GrpE minibinder notes: substitutions at the helical site

The target is the protein GrpE from an Actinomycetota bacterium; the stretch modelled may be one domain of it. GrpE is best known as the nucleotide exchange factor that works with the chaperone DnaK.

Target sequence: MPLTDPTNTDVAPEEPVVPADEAGAPGPEGVDQTNDDLARVSAERDDYLDQLQRARADFDNYRKRVERESPMLAVAGVRDLVGELLPVLDNLERALEALVATDDEGAHGIVAGVDMVRQQLGALLVGRGVQEIPAHGEAFDPTVHEAVQSVPSPDHPEGTVVAVVERGYRMSDAVIRPARVVVSQGGGTR

The site is almost entirely helical. Nonpolar residues run along it (Leu81, Leu85, Val88, Leu92, Ala95, Leu99, Val114, Val117, Leu121), with charged ones among them, notably Asp80, Glu84, Arg94, Asp104 and Arg128.

The binder is a 63-residue minibinder whose first and third helices make most of the contacts.

Starting binder: KREKIKKIVLELLLESKHEVLKAYERYRKELEGEDSEEGRIIREIFRLLDEGFSKLIKAVEKW

The predicted pose of the binder on its target:
Amino acid sequence: MPLTDPTNTDVAPEEPVVPADEAGAPGPEGVDQTNDDLARVSAERDDYLDQLQRARADFDNYRKRVERESPMLAVAGVRDLVGELLPVLDNLERALEALVATDDEGAHGIVAGVDMVRQQLGALLVGRGVQEIPAHGEAFDPTVHEAVQSVPSPDHPEGTVVAVVERGYRMSDAVIRPARVVVSQGGGTR
Amino acid sequence: KREKIKKIVLELLLESKHEVLKAYERYRKELEGEDSEEGRIIREIFRLLDEGFSKLIKAVEKW
Repeated sequence: MPLTDPTNTDVAPEEPVVPADEAGAPGPEGVDQTNDDLARVSAERDDYLDQLQRARADFDNYRKRVERESPMLAVAGVRDLVGELLPVLDNLERALEALVATDDEGAHGIVAGVDMVRQQLGALLVGRGVQEIPAHGEAFDPTVHEAVQSVPSPDHPEGTVVAVVERGYRMSDAVIRPARVVVSQGGGTR
Repeated sequence: KREKIKKIVLELLLESKHEVLKAYERYRKELEGEDSEEGRIIREIFRLLDEGFSKLIKAVEKW
């Protein structure tokens, strides 16, 4: 059971309640009502994402102020935070790919929830000047790419990136993480 | 199959929850005074991320 303290007595204080009734916190352990649970979970998700968006904006504003006043402190904290959150973004993208591949209508709410968290995290990173390193279809560039494998590829010249294993990112003038890629050997058959 | 994808997605979400905790712990070591404005904002962001992953994990488990 979640340890969240519902000190507010309203599940959706001023949010428009979806057609589902706002009543019905679920019972203790074990889910007794699936329809009421789904409506409550949806409202809680929307409120959670709104909170996350506001916290992100507060952090961005604080970091901008610190960057003006104490640039040395801002640089250390920002780069570490960005670098540590990239694996989370990677996993959210992998989860979305797996969920979409099921083509299961029962997963649509989960897909939406995962995608919204991914979008908020991604927006946080972009707001800090993070850019994805172009990779697929590009010429291999060892300053921003790391080749982890090379394969014969009949449709691509030698040295072309034909697959991205892990997305790379840079922040203004610094590579945070290189793109890890598969590079064409040519190999010469079409 | 749904059960195979469900397992994969749960593993990714659990790993993500773990990575969020690791990121917070490393960042916290660089903060002085946990009552600072920066520390409060960072704790709130990581709390919300951890809570979000917990909610998503539960949703996938019920799927």

Structures and outcomes here were all computed, none measured: a structure prediction model scored each interface, and the effect on binding was judged from that. Each trial was compared with the parent, meaning the best design up to that point.

Trial 1. The substitutions were leucine 12 to phenylalanine, arginine 47 to glutamate and leucine 48 to glutamine. Together they were predicted to make the binder bind the target worse, so the starting design stayed the parent. In helix 1, Phe12 kept Leu12's contacts with target Asn91, Arg94 and Ala95. In helix 3, Leu48 had lain against target Tyr48, Gln51 and Leu52, and its backbone had hydrogen-bonded to Tyr48; Gln48 held nothing steadily. Arg47 had only grazed Gln51, and Glu47 lost even that. Swapping a nonpolar side chain for a polar one at 48 may have contributed, but the three changes were not separated.

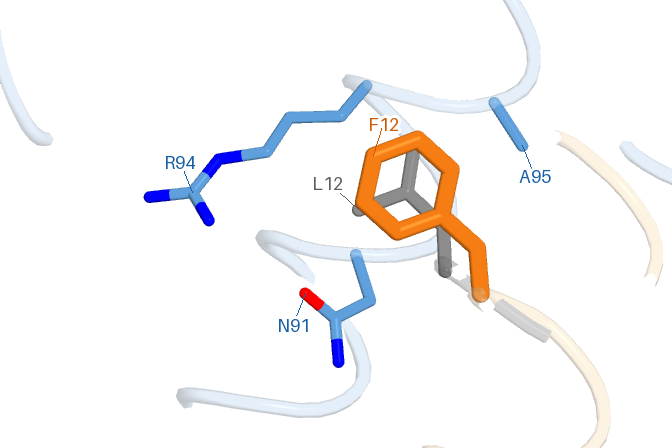
Leucine 12 to phenylalanine, old side chain gray and new one orange, beside target Asn91, Arg94 and Ala95 in blue. Each close-up shows one of several predicted models, with close polar atoms joined by dashes; the description keeps to bonds found in a majority of the models.

Trial 2. The substitutions were serine 16 to glycine and isoleucine 45 to serine. In this model, they appeared to leave the binder much worse at binding the target, and the parent was kept. Ser16, in helix 1, had lightly touched target Val88 and Asn91, while Ile45, in helix 3, had rested on Ala55 and Phe59. The variant's placement was too uncertain for its new contacts to be read. Serine is smaller and more polar than isoleucine, which probably suited the nonpolar neighbors less, though the glycine may share the blame.

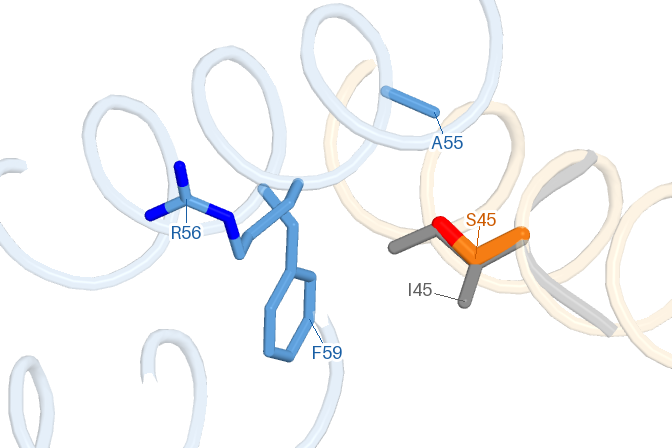
Isoleucine 45 to serine, with the variant laid onto the earlier pose, near target Ala55, Arg56 and Phe59.

Trial 3. The substitutions were glutamate 19 to aspartate and arginine 26 to methionine. Put simply, the binder was predicted to stick to the target just as before, and the parent was unchanged. Glu19, in helix 1, had sat near the like-charged target Glu84; Asp19 made only light contact with Glu84, Pro87, Val88 and Asn91. In the loop, Arg26 had formed a salt bridge with Glu84. Met26 could not, but it lay against Asp80 and Glu84, and that contact may have offset the lost charge pairing.

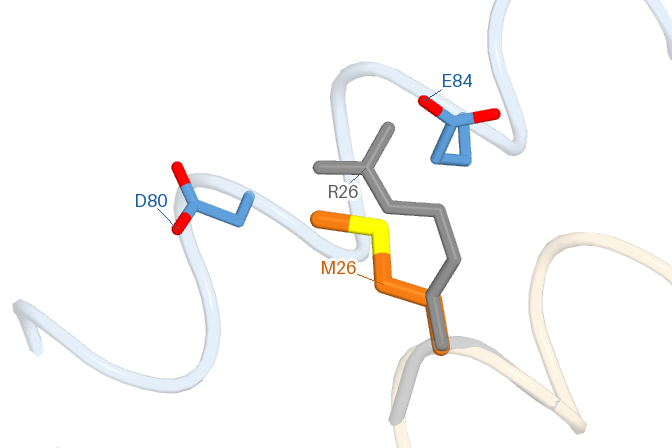
Arginine 26 to methionine, beside target Asp80 and Glu84.

Trial 4. The substitutions were isoleucine 5 to threonine and arginine 47 to glutamate. The pair was predicted to make the binder bind the target far better, and both were carried forward in a new parent. Thr5, in helix 1, kept Ile5's contacts with target Ala98 and Thr102. Glu47, in helix 3, had no steady partner, where Arg47 had merely brushed Gln51. The binder also shifted on the target: Val9 gained Ala95, and Leu49 gained Gln120 and Leu121. The contacts at the two changed positions do not explain so large a gain, and neither substitution can be credited alone.

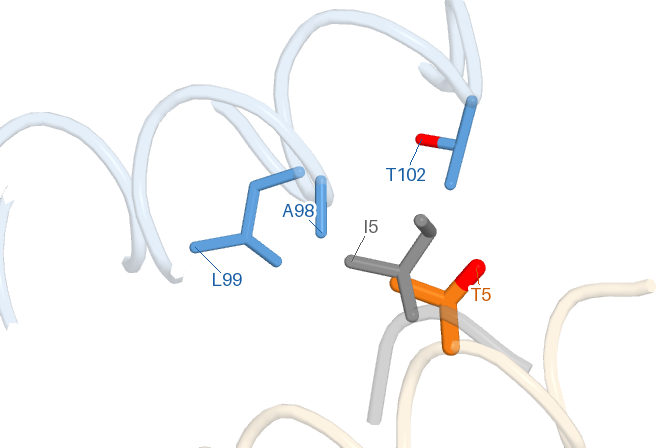
Isoleucine 5 to threonine, beside target Ala98, Leu99 and Thr102.

Trial 5. The substitutions were leucine 12 to valine, alanine 23 to phenylalanine and leucine 56 to tyrosine. In this model, they appeared to leave the binder much worse at binding the target, and the parent stood. Val12 kept target Asn91 and Ala95 but lost Arg94. Ala23, in helix 1, had touched Leu85; Phe23 met Leu81 and Glu84 instead. In helix 3, Leu56 had covered Gly113, Val114 and Val117, and Tyr56 lost Val114. The binder shifted, and Leu49 lost Gln120. The bulkier side chains at 23 and 56 may have fitted poorly, but the trial cannot say which change mattered most.

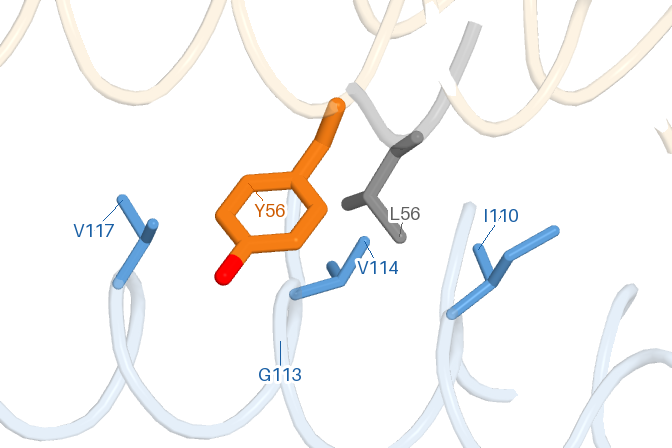
Leucine 56 to tyrosine, beside target Ile110, Gly113, Val114 and Val117.

Trial 6. The substitutions were leucine 49 to isoleucine and phenylalanine 53 to leucine, both in helix 3. Put simply, the binder was predicted to hold the target as tightly as before, and the parent was kept. Ile49 retained Leu49's contacts with target Gln120 and Leu121. Phe53 had reached Val88, Leu92 and Val117, whereas Leu53 kept only Val117. Both positions stayed nonpolar, which may be why the changes were tolerated.

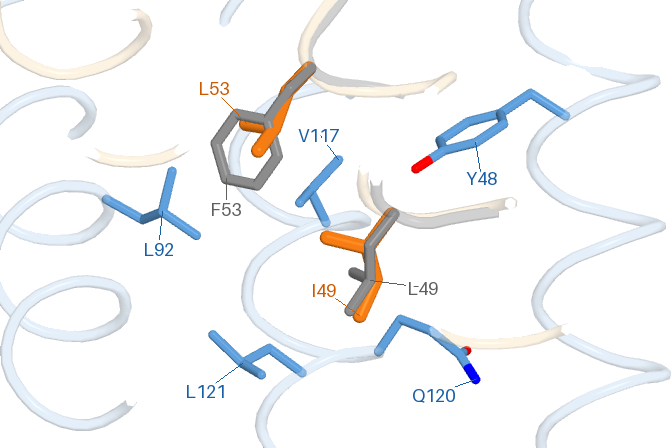
Leucine 49 to isoleucine and phenylalanine 53 to leucine, with the old binder laid onto the new pose, near target Tyr48, Leu92, Val117, Gln120 and Leu121.

Trial 7. The substitutions were arginine 26 to tyrosine and leucine 56 to arginine. They were predicted to make the binder bind the target worse, and neither was carried forward. Tyr26 found no steady contact, so the loop's salt bridge with target Glu84 was gone. Arg56 still touched Gly113, Val114 and Val117, as Leu56 had. The binder shifted, bringing its Glu38 onto target Tyr62 and its Glu44 near the like-charged Asp58. A charged side chain probably matched the nonpolar surface at 56 poorly, though the change at 26 came with it.

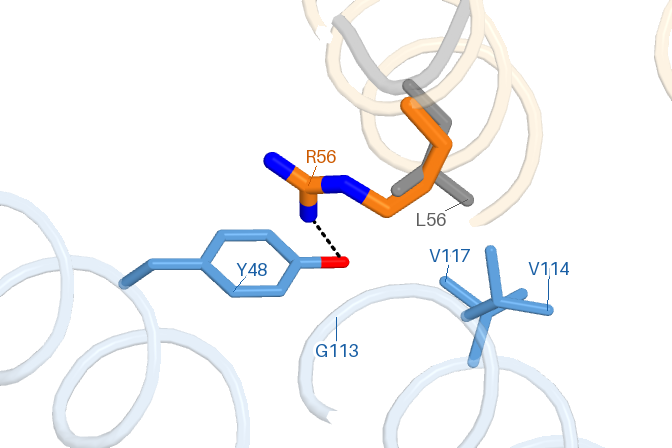
Leucine 56 to arginine, with the old binder laid onto the new pose, near target Tyr48, Gly113, Val114 and Val117.

Trial 8. The substitutions were glutamate 19 to arginine, tyrosine 24 to phenylalanine and glutamate 38 to phenylalanine. In this model, they appeared to leave the binder better at binding the target, and all three passed into a new parent. Glu19 had only grazed target Val88; Arg19 lay against Pro87 and Val88. Position 24 had no steady contact before or after. In helix 3, Glu38 had touched nothing steadily, while Phe38 covered Gly77 and Val78, a likely nonpolar match. With a shift in pose, Thr5 exchanged its packing against Thr102 for a hydrogen bond, Ile41 gained Arg128 and Glu44 gained Leu124. Ala23 lost Leu85, and Leu49 lost Gln120. The credit remains shared.

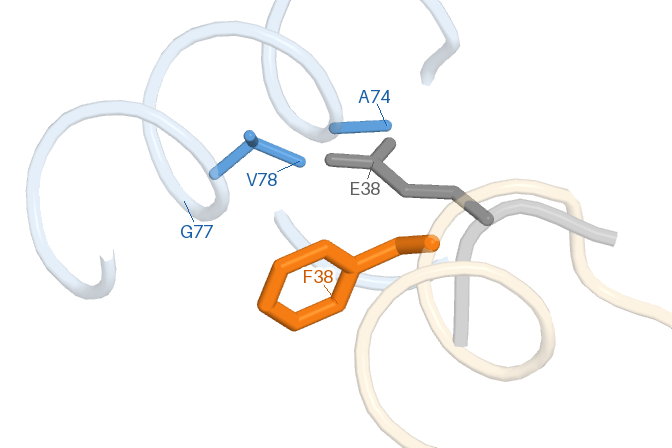
Glutamate 38 to phenylalanine, with the old binder laid onto the new pose, near target Ala74, Gly77 and Val78.

Trial 9. The substitutions were serine 16 to threonine, tyrosine 27 to proline and isoleucine 41 to valine. Put simply, the binder was predicted to stick to the target far less tightly, and the parent remained. Thr16 kept Ser16's contact with target Val88 and hydrogen bond to Asn91. In the loop, Tyr27 had rested on Leu81; Pro27 had no steady partner. In helix 3, Ile41 had lain against Val78 and Arg128, but Val41 only skimmed Asp58, Phe59 and Tyr62. The shifted pose also cost Thr5 its hydrogen bond to Thr102, Arg19 its contact with Val88 and Arg26 its salt bridge with Glu84. Losing the aromatic ring at 27 may have hurt, but the changes at 27 and 41 cannot be told apart.

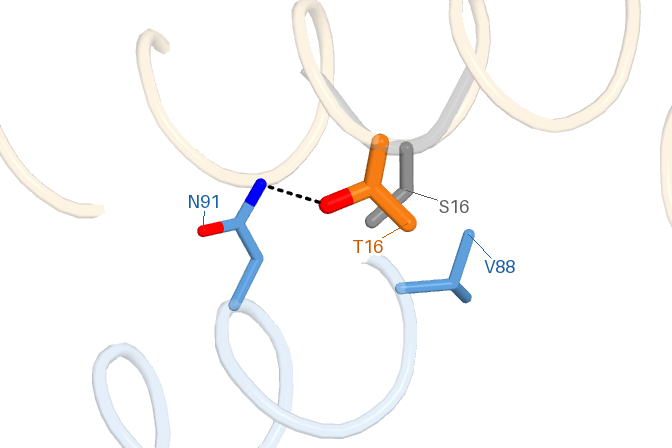
Serine 16 to threonine, with the old binder laid onto the new pose, near target Val88 and Asn91.

Trial 10. The substitutions were threonine 5 to tryptophan, glutamate 30 to glutamine and glutamate 44 to tryptophan. They were predicted to make the binder bind the target much worse, and the parent was retained. Trp5 met target Ala98, Ala101 and Thr102, but lost Leu99 and the hydrogen bond to Thr102. Position 30, in helix 2, had no steady contact either way. In helix 3, Glu44 had touched Leu124 and formed a salt bridge with Arg128; Trp44 landed on Arg54, Ala55 and Asp58. In the shifted pose, Glu37 and Phe38 moved onto Tyr62, and Val9 lost Ala95. Uncharged tryptophan could not replace the salt bridge, a plausible but unisolated part of the loss.

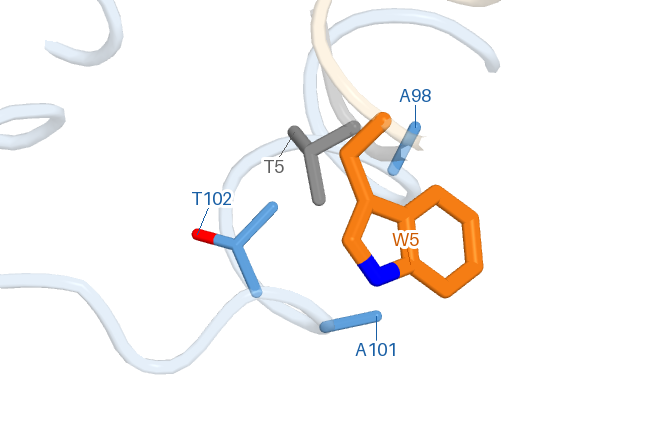
Threonine 5 to tryptophan, with the old binder laid onto the new pose, near target Ala98, Ala101 and Thr102.

Trial 11. The substitutions were isoleucine 41 to tryptophan and phenylalanine 53 to leucine. In this model, they appeared to leave the binder better at binding the target, and both went into a new parent. Trp41 kept target Val78 and Arg128, added Leu81, and formed a side-chain hydrogen bond to the backbone of Leu124. Phe53 had covered Val88 and Leu92; Leu53 only lightly met Leu92. Elsewhere, Glu15 gained a hydrogen bond to Asn91 and Tyr27 one to the backbone of Gly77, while Leu48 lost Leu124. Tryptophan's larger aromatic surface probably helped, although the two changes were not tested apart.

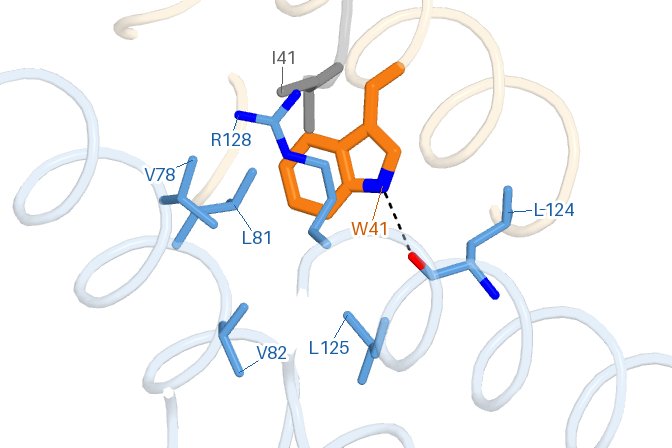
Isoleucine 41 to tryptophan, beside target Val78, Leu81, Val82, Leu124, Leu125 and Arg128.

Trial 12. The substitutions were leucine 12 to alanine and leucine 49 to phenylalanine. Put simply, the binder was predicted to stick to the target less tightly, and the parent was kept. Ala12 held only target Asn91, losing Arg94 and Ala95. Phe49 kept Leu121 and added Val88 and Val117. Glu15 gained a salt bridge with Arg94, and Trp41 gained Val82 and Leu125, but Phe24 lost Leu85. Alanine's small size at 12 may account for some of the loss, which the added contacts did not prevent.

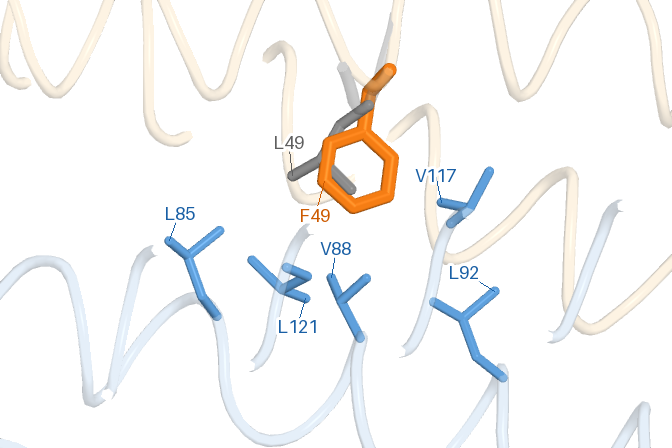
Leucine 49 to phenylalanine, beside target Leu85, Val88, Leu92, Val117 and Leu121.

Trial 13. The substitutions were arginine 26 to lysine and leucine 48 to methionine. The binder was predicted to bind the target no differently, and the parent did not change. Lys26 kept the salt bridge with target Glu84 and added one with Asp80. Met48 kept Gln120 and Leu121 but lost Val117. Tyr27 gained a hydrogen bond to Asp80, and Ile42 gained Leu81. Positive charge at 26 and a nonpolar side chain at 48 were both preserved, which fits the flat result.

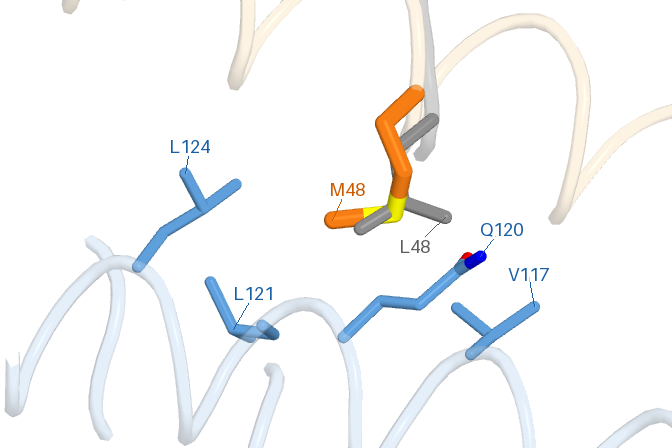
Leucine 48 to methionine, beside target Val117, Gln120, Leu121 and Leu124.

Trial 14. The substitutions were leucine 13 to isoleucine, alanine 23 to leucine and leucine 56 to isoleucine. In this model, they appeared to leave the binder no better or worse at binding the target, and the parent stood. Ile13 grazed target Leu92, as Leu13 had, and also Ala95. Leu23 kept Glu84 and added Leu85. Ile56 held the same Gly113, Val114 and Val117. Arg19 gained a salt bridge with Glu84, while Val20 lost Val88 and Phe24 lost Leu81 and Leu85. Gains and losses may simply have balanced.

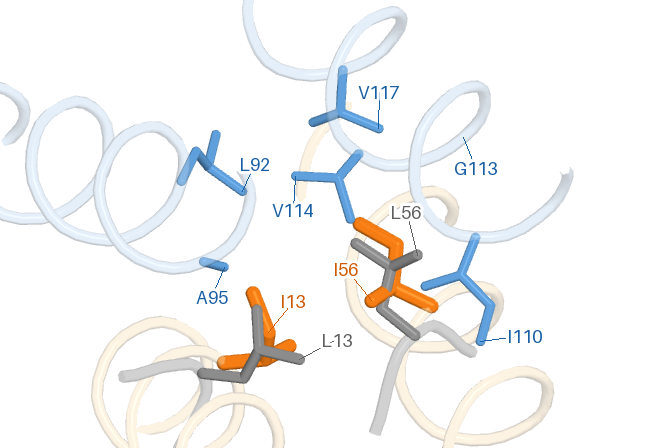
Leucine 56 to isoleucine and leucine 13 to isoleucine, near target Leu92, Ala95, Ile110, Gly113, Val114 and Val117.

Trial 15. The substitutions were lysine 1 to arginine, serine 16 to alanine and isoleucine 42 to phenylalanine. Put simply, the binder was predicted to stick to the target just as before, and none was carried forward. Position 1 had no steady contact in either form. Ala16 still touched target Val88 but, lacking a polar group, lost the hydrogen bond to Asn91. Ile42 had brushed Leu81, and Phe42 held nothing. Leu12 gained a backbone hydrogen bond to Asn91 and Leu49 gained Val88, while Thr5 lost its hydrogen bond to Thr102.

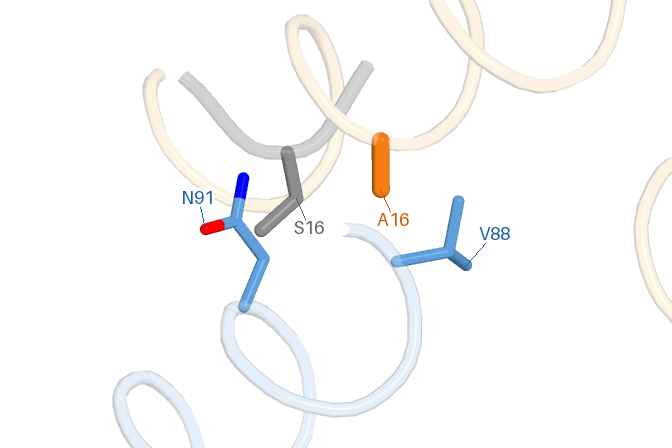
Serine 16 to alanine, beside target Val88 and Asn91.

Trial 16. The substitutions were phenylalanine 38 to glutamate, tryptophan 41 to alanine and leucine 53 to phenylalanine. They were predicted to make the binder bind the target worse, and the parent was kept. Glu38 gave up target Val78 for a salt bridge with Arg128. Ala41 lost every steady contact that Trp41 had made: Val78, Leu81, Arg128 and the backbone of Leu124. Phe53 regained Val88 and Leu92. Thr5 and Glu15 both lost their hydrogen bonds. Alanine is probably too small to stand in for tryptophan at 41, but the change at 38 may also have counted.

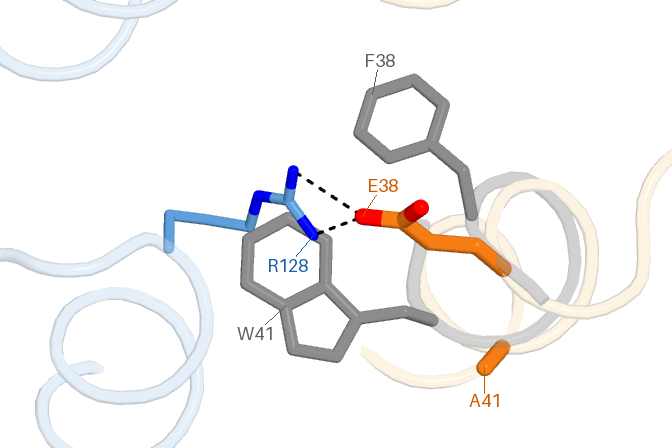
Tryptophan 41 to alanine and phenylalanine 38 to glutamate, with the old binder laid onto the new pose, near target Arg128.

Trial 17. The substitutions were phenylalanine 38 to tyrosine and leucine 56 to alanine. In this model, the binder appeared no better or worse at binding the target, and the parent was left as it was. Tyr38 kept target Val78 and added Gly77, as might be expected of another aromatic side chain. Ala56 only lightly met Val114, where Leu56 had covered Gly113, Val114 and Val117. Thr5 lost its hydrogen bond to Thr102. The contacts do not show why so much could be lost at 56 without a predicted cost.

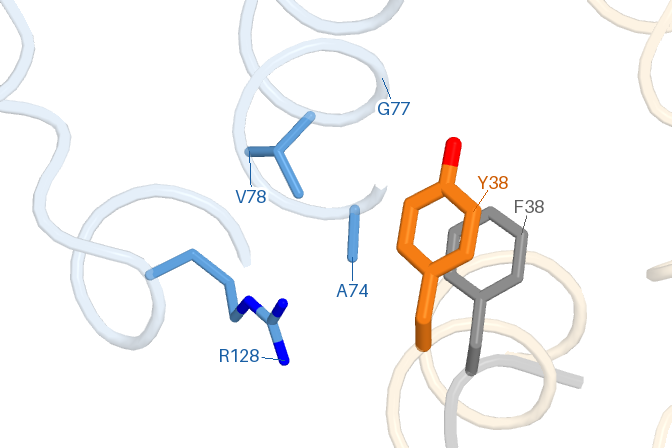
Phenylalanine 38 to tyrosine, beside target Ala74, Gly77, Val78 and Arg128.

The best design overall was the parent set in Trial 11, predicted to bind far better than the starting binder. It carries Thr5, Arg19, Phe24, Phe38, Trp41, Glu47 and Leu53.

Final binder: KREKTKKIVLELLLESKHRVLKAFERYRKELEGEDSEFGRWIREIFELLDEGLSKLIKAVEKW

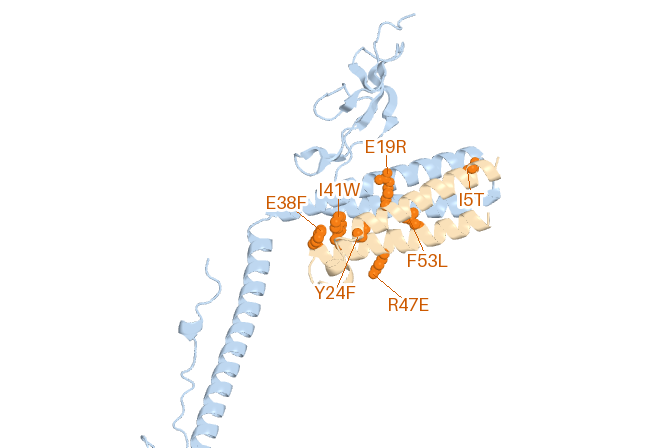
The whole final complex, target pale blue and binder pale orange, with the side chains that differ from the start shown as orange spheres.

What this target wants from a binder, as far as the predictions go, is two helices with nonpolar side chains against its helical surface and a few well-placed polar or charged ones. In helix 3, they favor a large aromatic at 41, against Val78, Leu81 and Arg128; valine and alanine there both appeared in losing sets. Position 38 favors phenylalanine or tyrosine near Val78. Position 48 favors leucine or methionine over glutamine, and 49 accepts leucine or isoleucine. Position 56 took leucine, isoleucine or even alanine, but tyrosine and arginine came with losses. Position 53 seems undemanding between phenylalanine and leucine.

In helix 1, leucine is the safest choice at 12, since phenylalanine, valine and alanine all came in losing sets, though never alone. Threonine at 5 looks better than tryptophan, and arginine at 19 suits Pro87 and Val88. Alanine or leucine was accepted at 23, phenylalanine was not. In the loop, a positive charge at 26 can pair with Glu84; methionine was tolerated once, in the starting design, while tyrosine came with a loss. Tyrosine at 27 is worth keeping over proline.

The predictions advise against placing charge on the nonpolar patch at 56, shrinking the side chain at 41, or giving up Glu44 for a bulky aromatic. Most of these lessons come from substitutions made together, so they are leads to test one at a time.